User: The target is the protein ApaG: MINSPRVCIQVQSVYIEAQSSPDDERYVFAYTVTIRNLGRAPVQLLGRYWLITNGHGRETEVQGEGVVGVQPRIAPGEEYQYTSGAVIETPLGTMQGHYEMIDENGDAFTIDIPVFRLAVPTLIH

The starting design is an 83-residue minibinder: EYKELDEEEVEELAKEGFEEVQEAIGDDEAEAEDPIAIYIVGNYIIIFYLVDGDVWVVIATVDKDDEVKIELVQDVEEWLSNP

Here is the predicted structure of the unmutated complex.
Amino acid sequence: MINSPRVCIQVQSVYIEAQSSPDDERYVFAYTVTIRNLGRAPVQLLGRYWLITNGHGRETEVQGEGVVGVQPRIAPGEEYQYTSGAVIETPLGTMQGHYEMIDENGDAFTIDIPVFRLAVPTLIH
Amino acid sequence: EYKELDEEEVEELAKEGFEEVQEAIGDDEAEAEDPIAIYIVGNYIIIFYLVDGDVWVVIATVDKDDEVKIELVQDVEEWLSNP
């Protein structure tokens, strides 16, 4: 009997005004990802893919091994959380992508990262 | 949105974070610097320092006993180069 992996992704983000410079078209954000293993077997994150879209529609792709320098193994019922940063050229944009994972048998699968906004909190006088 | 900290909490966090930056750069003679900004995302605290013309980020978590644990110390441009 094959157990299907169940992994849930949540993301929170914040605008980092102190490191941003609108005059230089530099908008810095931090984002925290929570990866929950809701299954009954361990999984391991091997890689990540990001599609970052700015407010002009320009897309930037990121492909890499692991997250924050590690390839975490996440036991059943546990979570892995990390915080990273991103820069876009506009006050609004999005991030989305997927993680490449392996299950307990070493078989690859992917988990989609739902799109989330990168947005300066307010633009109204 | 960021969480406001009381003065004592800010002072303790500022000292601990700055000590980690000093260790990372190998400069034990740098003057203590207050953070230039502090942000909260979930249970993460993200602290920025300006030291010797470079900006450093310190990422910390608050555990179940309300104790701060430093998770990352890095030059901010390096941090941003690897989303």
């Amino acid at each position: 009997m094959i157990n299907s992996p169940r992994v849930c992704i949540q993301v929170q983000s914040v605008y980092i005004e102190a490191q941003s410079s609108p005059d230089d078209e530099r908008y810095v954000f931090a984002y925290t990802v929570t990866i929950r293993n809701l299954g009954r077997a361990p999984v391991q994150l091997l890689g990540r893919y990001w599609l970052i879209t700015n407010g002009h529609g320009r897309e930037t792709e990121v492909q890499g091994e692991g997250v924050v320098g590690v390839q975490p193994r996440i036991a059943p019922g546990e979570e892995y959380q990390y915080t990273s940063g991103a820069v876009i050229e506009t006050p609004l944009g999005t991030m989305q992508g997927h993680y490449e994972m392996i299950d307990e048998n070493g078989d690859a699968f992917t988990i989609d990262i739902p799109v989330f906004r990168l947005a300066v909190p307010t633009l109204i006088h | 949105e960021y969480k406001e900290l009381d003065e004592e909490e800010v002072e303790e966090l500022a000292k601990e974070g700055f000590e980690e930056v000093q260790e990372a750069i190998g400069d034990d003679e740098a003057e203590a610097e207050d953070p230039i900004a502090i942000y909260i995302v979930g249970n993460y605290i993200i602290i920025f320092y300006l030291v010797d013309g470079d900006v450093w980020v310190v990422i910390a978590t608050v555990d179940k006993d309300d104790e701060v644990k430093i998770e990352l110390v890095q030059d901010v441009e390096e941090w941003l180069s690897n989303p």

How does it sit on the target?

Model: Every structure and binding outcome here is computed, and none is measured. The binder lies mostly against ApaG's strands. Binder Tyr39, Val41, Phe48 and Val55 cover the target stretch from Gln12 to Gln19, while binder Tyr44, Ile46 and Ile59 gather around target Thr83. Binder Trp79 and Leu80 lie over target Gly85 and its neighbours, binder Glu77 forms a salt bridge with target Arg26, and binder Pro83 rests against target Ile52 and Val62.

User: Would swapping the starting design for the Ile46→Glu, Val76→Leu mutant improve binding?

Model: No, it is a large predicted setback. Binder Glu46 meets target Thr83 as isoleucine does, and binder Leu76 presses against target Gln19, which valine only grazes. The likely cost is burying a carboxylate, which gives up favourable contact with water.

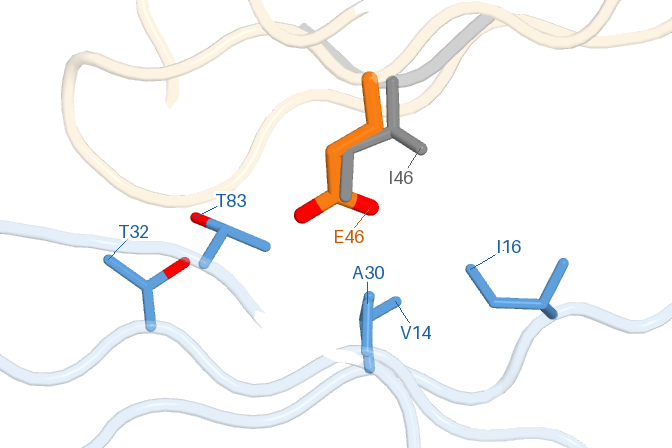
Ile46→Glu, with the old side chain gray, the new one orange, and target Val14, Ile16, Ala30, Thr32 and Thr83 blue. Here and below, any dashes link polar atoms that lie close in one sampled model; only those that persist from model to model count as bonds in the text.

User: Can Glu33→Val, Gly42→Asn, Val51→Ala and Asp65→Asn together be regarded as beneficial?

Model: No, they are predicted to be inconsequential. Binder Asn42 hydrogen-bonds to target Gln12, which glycine hardly reaches, but binder Leu80 loses target Val87, so the effects may cancel. The other mutated positions make no lasting target contact.

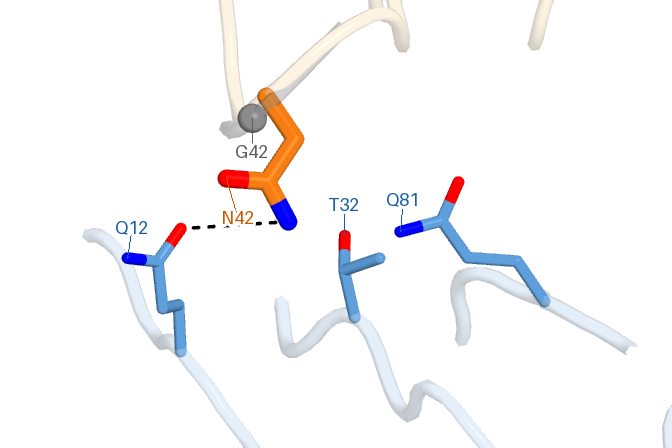
Gly42→Asn beside target Gln12, Thr32 and Gln81.

User: Explain what Val10→Leu, Gly42→Ile, Val51→Ile and Gln74→Glu do to binding.

Model: They impair predicted binding, so the starting design stays. Only binder Ile42 engages ApaG, at Gln12 and Thr32. Elsewhere, binder Trp79 and Leu80 gain hydrogen bonds to the target backbone, but both lose their packing against target Gly85, and the tryptophan also leaves target Ala30. That rearrangement may be the cost, though no single mutation can be blamed.

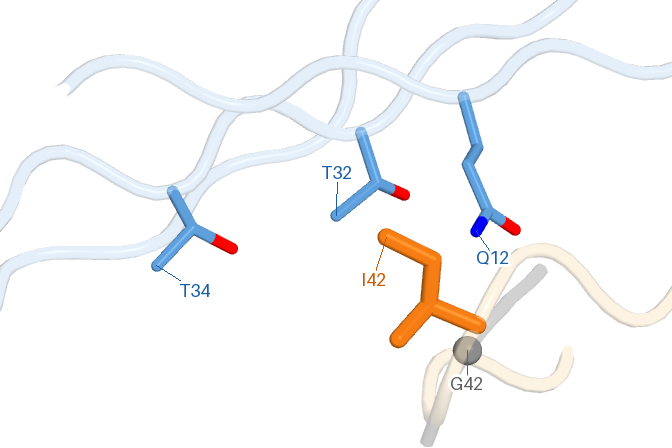
Gly42→Ile beside target Gln12, Thr32 and Thr34.

User: Tyr44→Phe: good idea or bad idea?

Model: Good idea: predicted affinity rises, making this the best design so far. The binder's ring still lies against target Thr32, Gln81, Tyr82 and Thr83, losing only the hydrogen bond to target Gln81's backbone. Perhaps that bond does not repay the cost of stripping water from the hydroxyl.

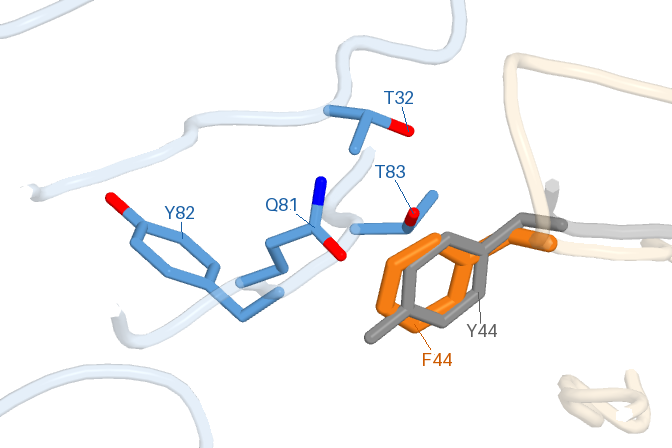
Tyr44→Phe among target Thr32, Gln81, Tyr82 and Thr83.

User: Would adding Ile36→Asn, Tyr39→Val, Val41→Glu and Val55→Glu make the binder better?

Model: Probably not; modelled binding looks unchanged. Binder Val39 touches target Val14 and Ile16 but lacks tyrosine's hydrogen bonds to the target backbone, and binder Glu41 only skims target Gln12 and Val14, where valine sits snugly. Target Gln19 loses a faint contact with binder position 36 but gains a hydrogen bond from binder Glu55 and packing from binder Val76, which may compensate. None of these mutations is kept.

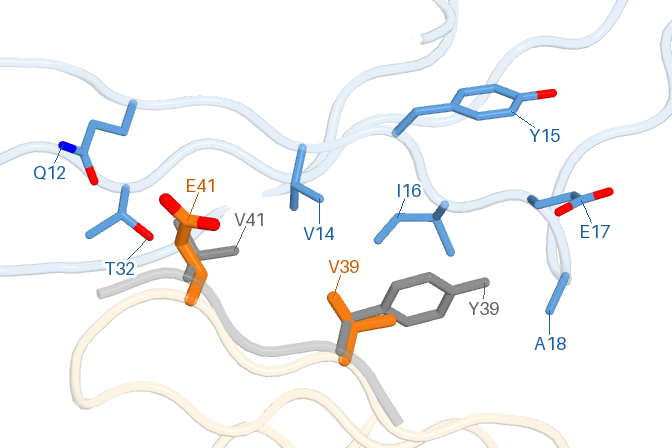
Tyr39→Val and Val41→Glu near target Gln12, Val14, Ile16, Glu17 and Ala18.

User: How would Val41→Leu with Gly42→Leu change the interaction?

Model: It is predicted to strengthen, and both join Phe44 in the best design so far. Binder Leu41 keeps target Gln12 and Val14 and adds Ser13, Tyr31 and Thr32, while binder Leu42 settles against target Gln12 and Thr32. Broader nonpolar coverage of these strands plausibly helps, though neither leucine's share is isolated.

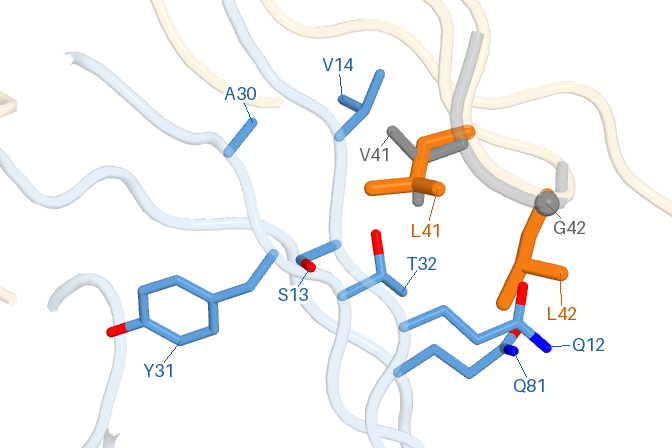
Val41→Leu and Gly42→Leu near target Gln12, Ser13, Val14, Tyr31 and Thr32.

User: Would switching to the Leu41→Tyr, Pro83→Val mutant be an improvement?

Model: No, the prediction is a severe setback. Of leucine's target contacts, binder Tyr41 retains only Val14. Binder Val83 keeps target Val62 and the backbone hydrogen bond to target Arg48, but trades target Ile52 for Tyr31. Binder Ile46 also loses target Thr83. Either mutation could underlie the drop.

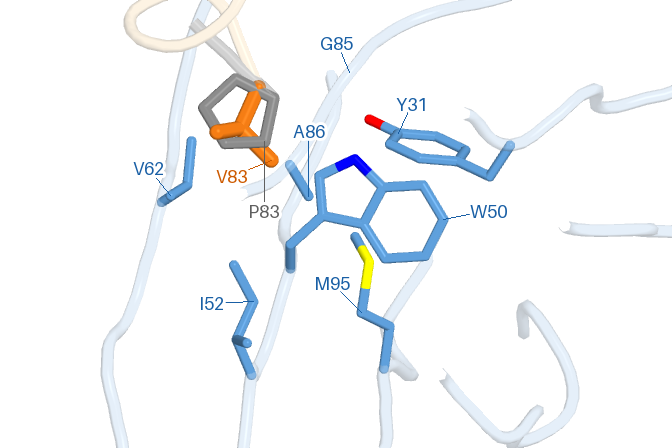
Pro83→Val near target Tyr31, Trp50, Ile52 and Val62.

User: Can Ile59→Val be considered beneficial?

Model: No, its computed effect is negligible. The shorter binder side chain nearly loses target Thr83, suggesting that this contact contributes little. Isoleucine stays.

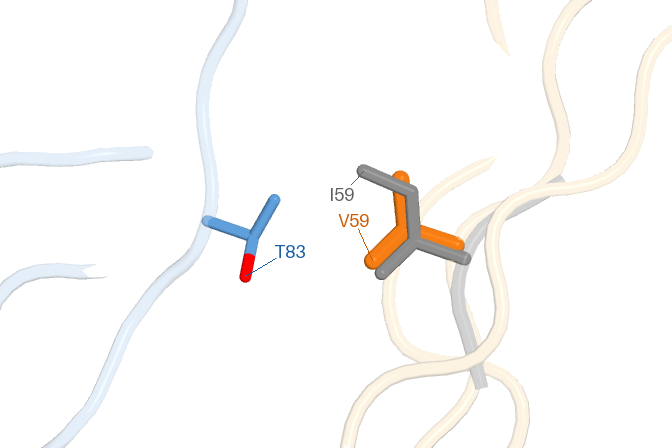
Ile59→Val beside target Thr83.

User: Explain what Glu23→Lys and Glu67→Asn do.

Model: They leave predicted binding unchanged and are dropped. Neither binder position holds a target contact before or after, which probably explains why the shift in charge is tolerated.

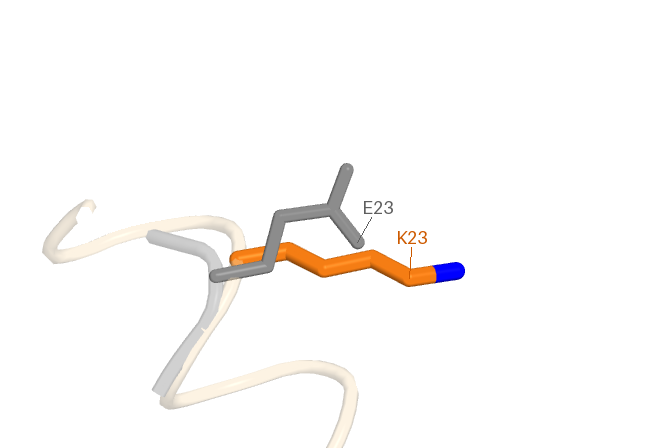
Glu23→Lys, with no target residue close enough to draw.

User: Is Asp65→Asn alone a good or bad idea?

Model: Neither, really. Predicted binding holds steady, and aspartate stays. Charged or neutral, this binder loop residue has no stable partner on ApaG.

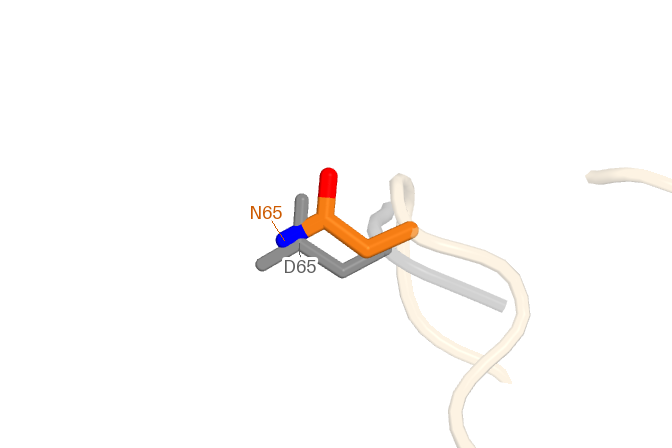
Asp65→Asn, with no target residue nearby.

User: Would Leu42→Phe with Pro83→Gln make the binder better?

Model: Probably not; it looks worse in the prediction and is set aside. Binder Phe42 meets target Gln12 and Thr32 as leucine does, while binder Gln83 gains target Ala86 but loses Ile52. Both proline replacements give up that nonpolar contact, hinting that it matters, but each comes with another mutation.

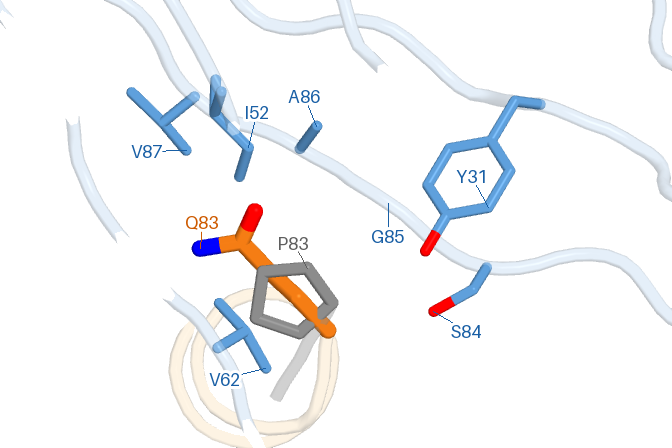
Pro83→Gln near target Ile52, Val62 and Ala86.

User: How would Ser81→Ala change the interaction?

Model: It is not expected to change it. Neither side chain engages ApaG steadily from this spot in the binder's second helix, and serine stays.

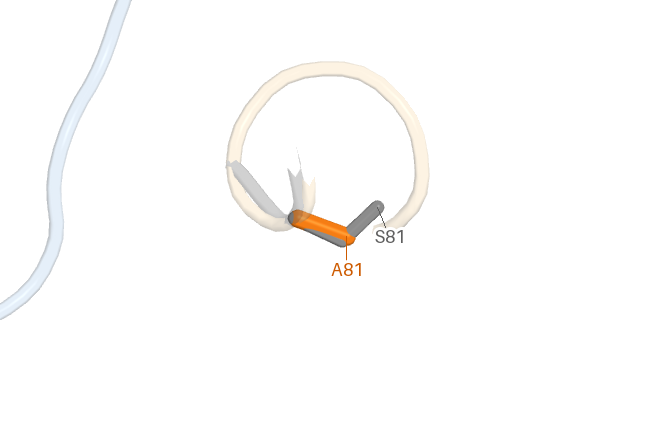
Ser81→Ala, with no target residue within drawing range.

User: Would swapping the best design so far for its Val76→Leu mutant help?

Model: No, it is a lateral change in predicted binding and is not kept. Binder Leu76 again makes fuller contact with target Gln19. Its neutrality points to Ile46→Glu as the cause of their earlier joint setback, although the surrounding design now differs.

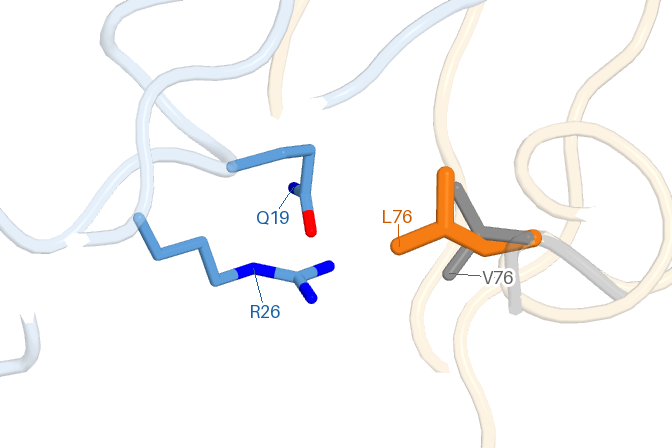
Val76→Leu beside target Gln19 and Arg26.

User: Can Glu1→Asp be regarded as beneficial?

Model: No, it is modelled as inconsequential, so glutamate remains. The binder's first residue is acidic either way and forms no persistent target contact.

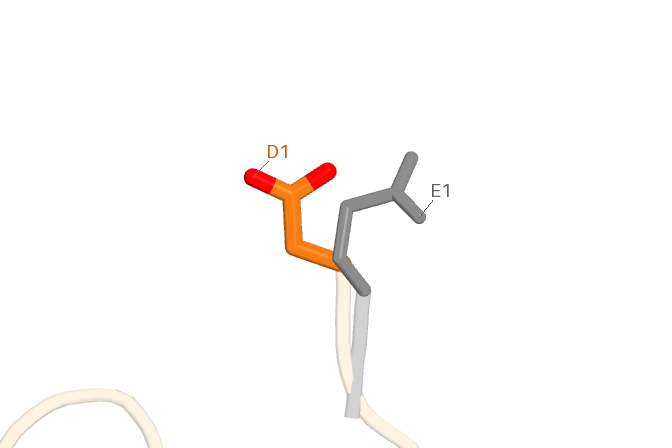
Glu1→Asp, with no target residue close by.

User: Explain what Val10→Leu, Leu41→Phe, Thr61→Ser and Glu67→Asn do.

Model: They enhance predicted binding, and all are carried forward. Only binder Phe41 touches ApaG, keeping leucine's contacts with target Gln12, Ser13, Val14 and Thr32 but losing Tyr31. A flat, nonpolar ring may suit this strand surface, but the contacts alone do not explain the gain, and the credit belongs to the group.

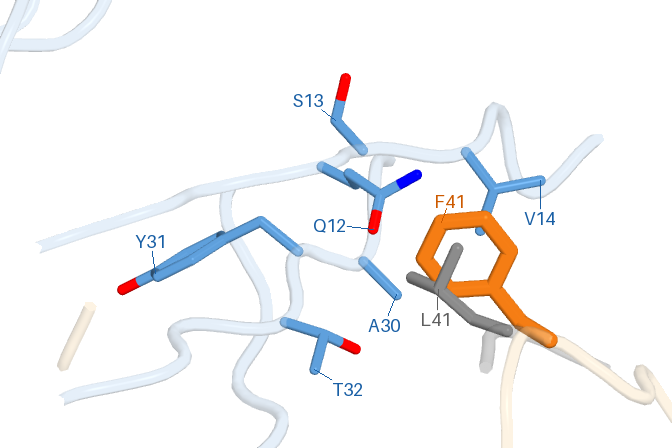
Leu41→Phe near target Gln12, Ser13, Val14, Tyr31 and Thr32.

User: Phe48→Ser with Asn82→Gln: good idea or bad idea?

Model: Bad idea; predicted binding drops. Binder Phe48 covers target Ile16 and Gln19, whereas serine merely brushes the latter. Binder position 82 grazes target Arg48 and Ser84 either way. Losing the ring is the likelier cause, despite added contact between binder Val76 and target Gln19.

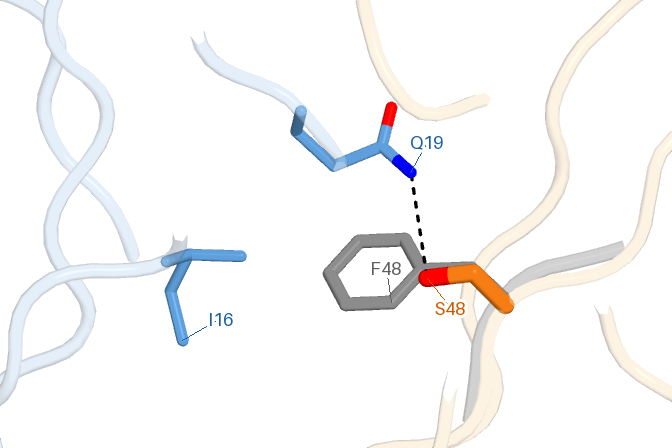
Phe48→Ser beside target Ile16 and Gln19.

User: Which design is best overall?

Model: The one carrying Val10→Leu, Val41→Phe, Gly42→Leu, Tyr44→Phe, Thr61→Ser and Glu67→Asn: EYKELDEEELEELAKEGFEEVQEAIGDDEAEAEDPIAIYIFLNFIIIFYLVDGDVWVVIASVDKDDNVKIELVQDVEEWLSNP

It is predicted to bind far better than the start. Its interface is modelled with confidence and also includes a hydrogen bond from binder Asn43 to target Gln81.

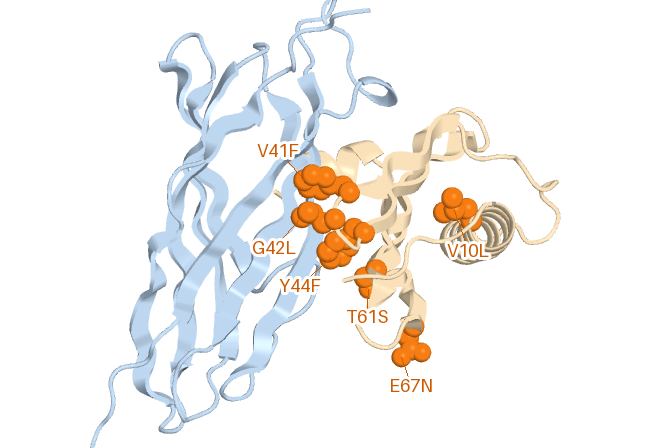
The final complex, with ApaG pale blue, the binder pale orange, and side chains that differ from the start as orange spheres.

User: What does ApaG want from a binder?

Model: The predictions favour nonpolar coverage of its strands. The clearest case is binder Phe44, preferred over tyrosine against target Thr32 and Gln81 to Thr83. Combined mutations support binder Phe41 and Leu42 over target Gln12 and Thr32, binder Ile46 on target Thr83, binder Phe48 over target Ile16 and Gln19, and binder Pro83 against target Ile52 and Val62.

The best design also retains the binder's bulky Trp79 and Leu80 around target Gly85 and its acidic Glu77 opposite target Arg26, though no mutant tests them.

The predictions argue against a negative charge at binder position 46, a small polar residue at 48 and replacing Pro83, and they cast doubt on binder Tyr41 and Ile42, all on evidence from combined mutations. Mutants that change only positions without target contacts bring no predicted gain.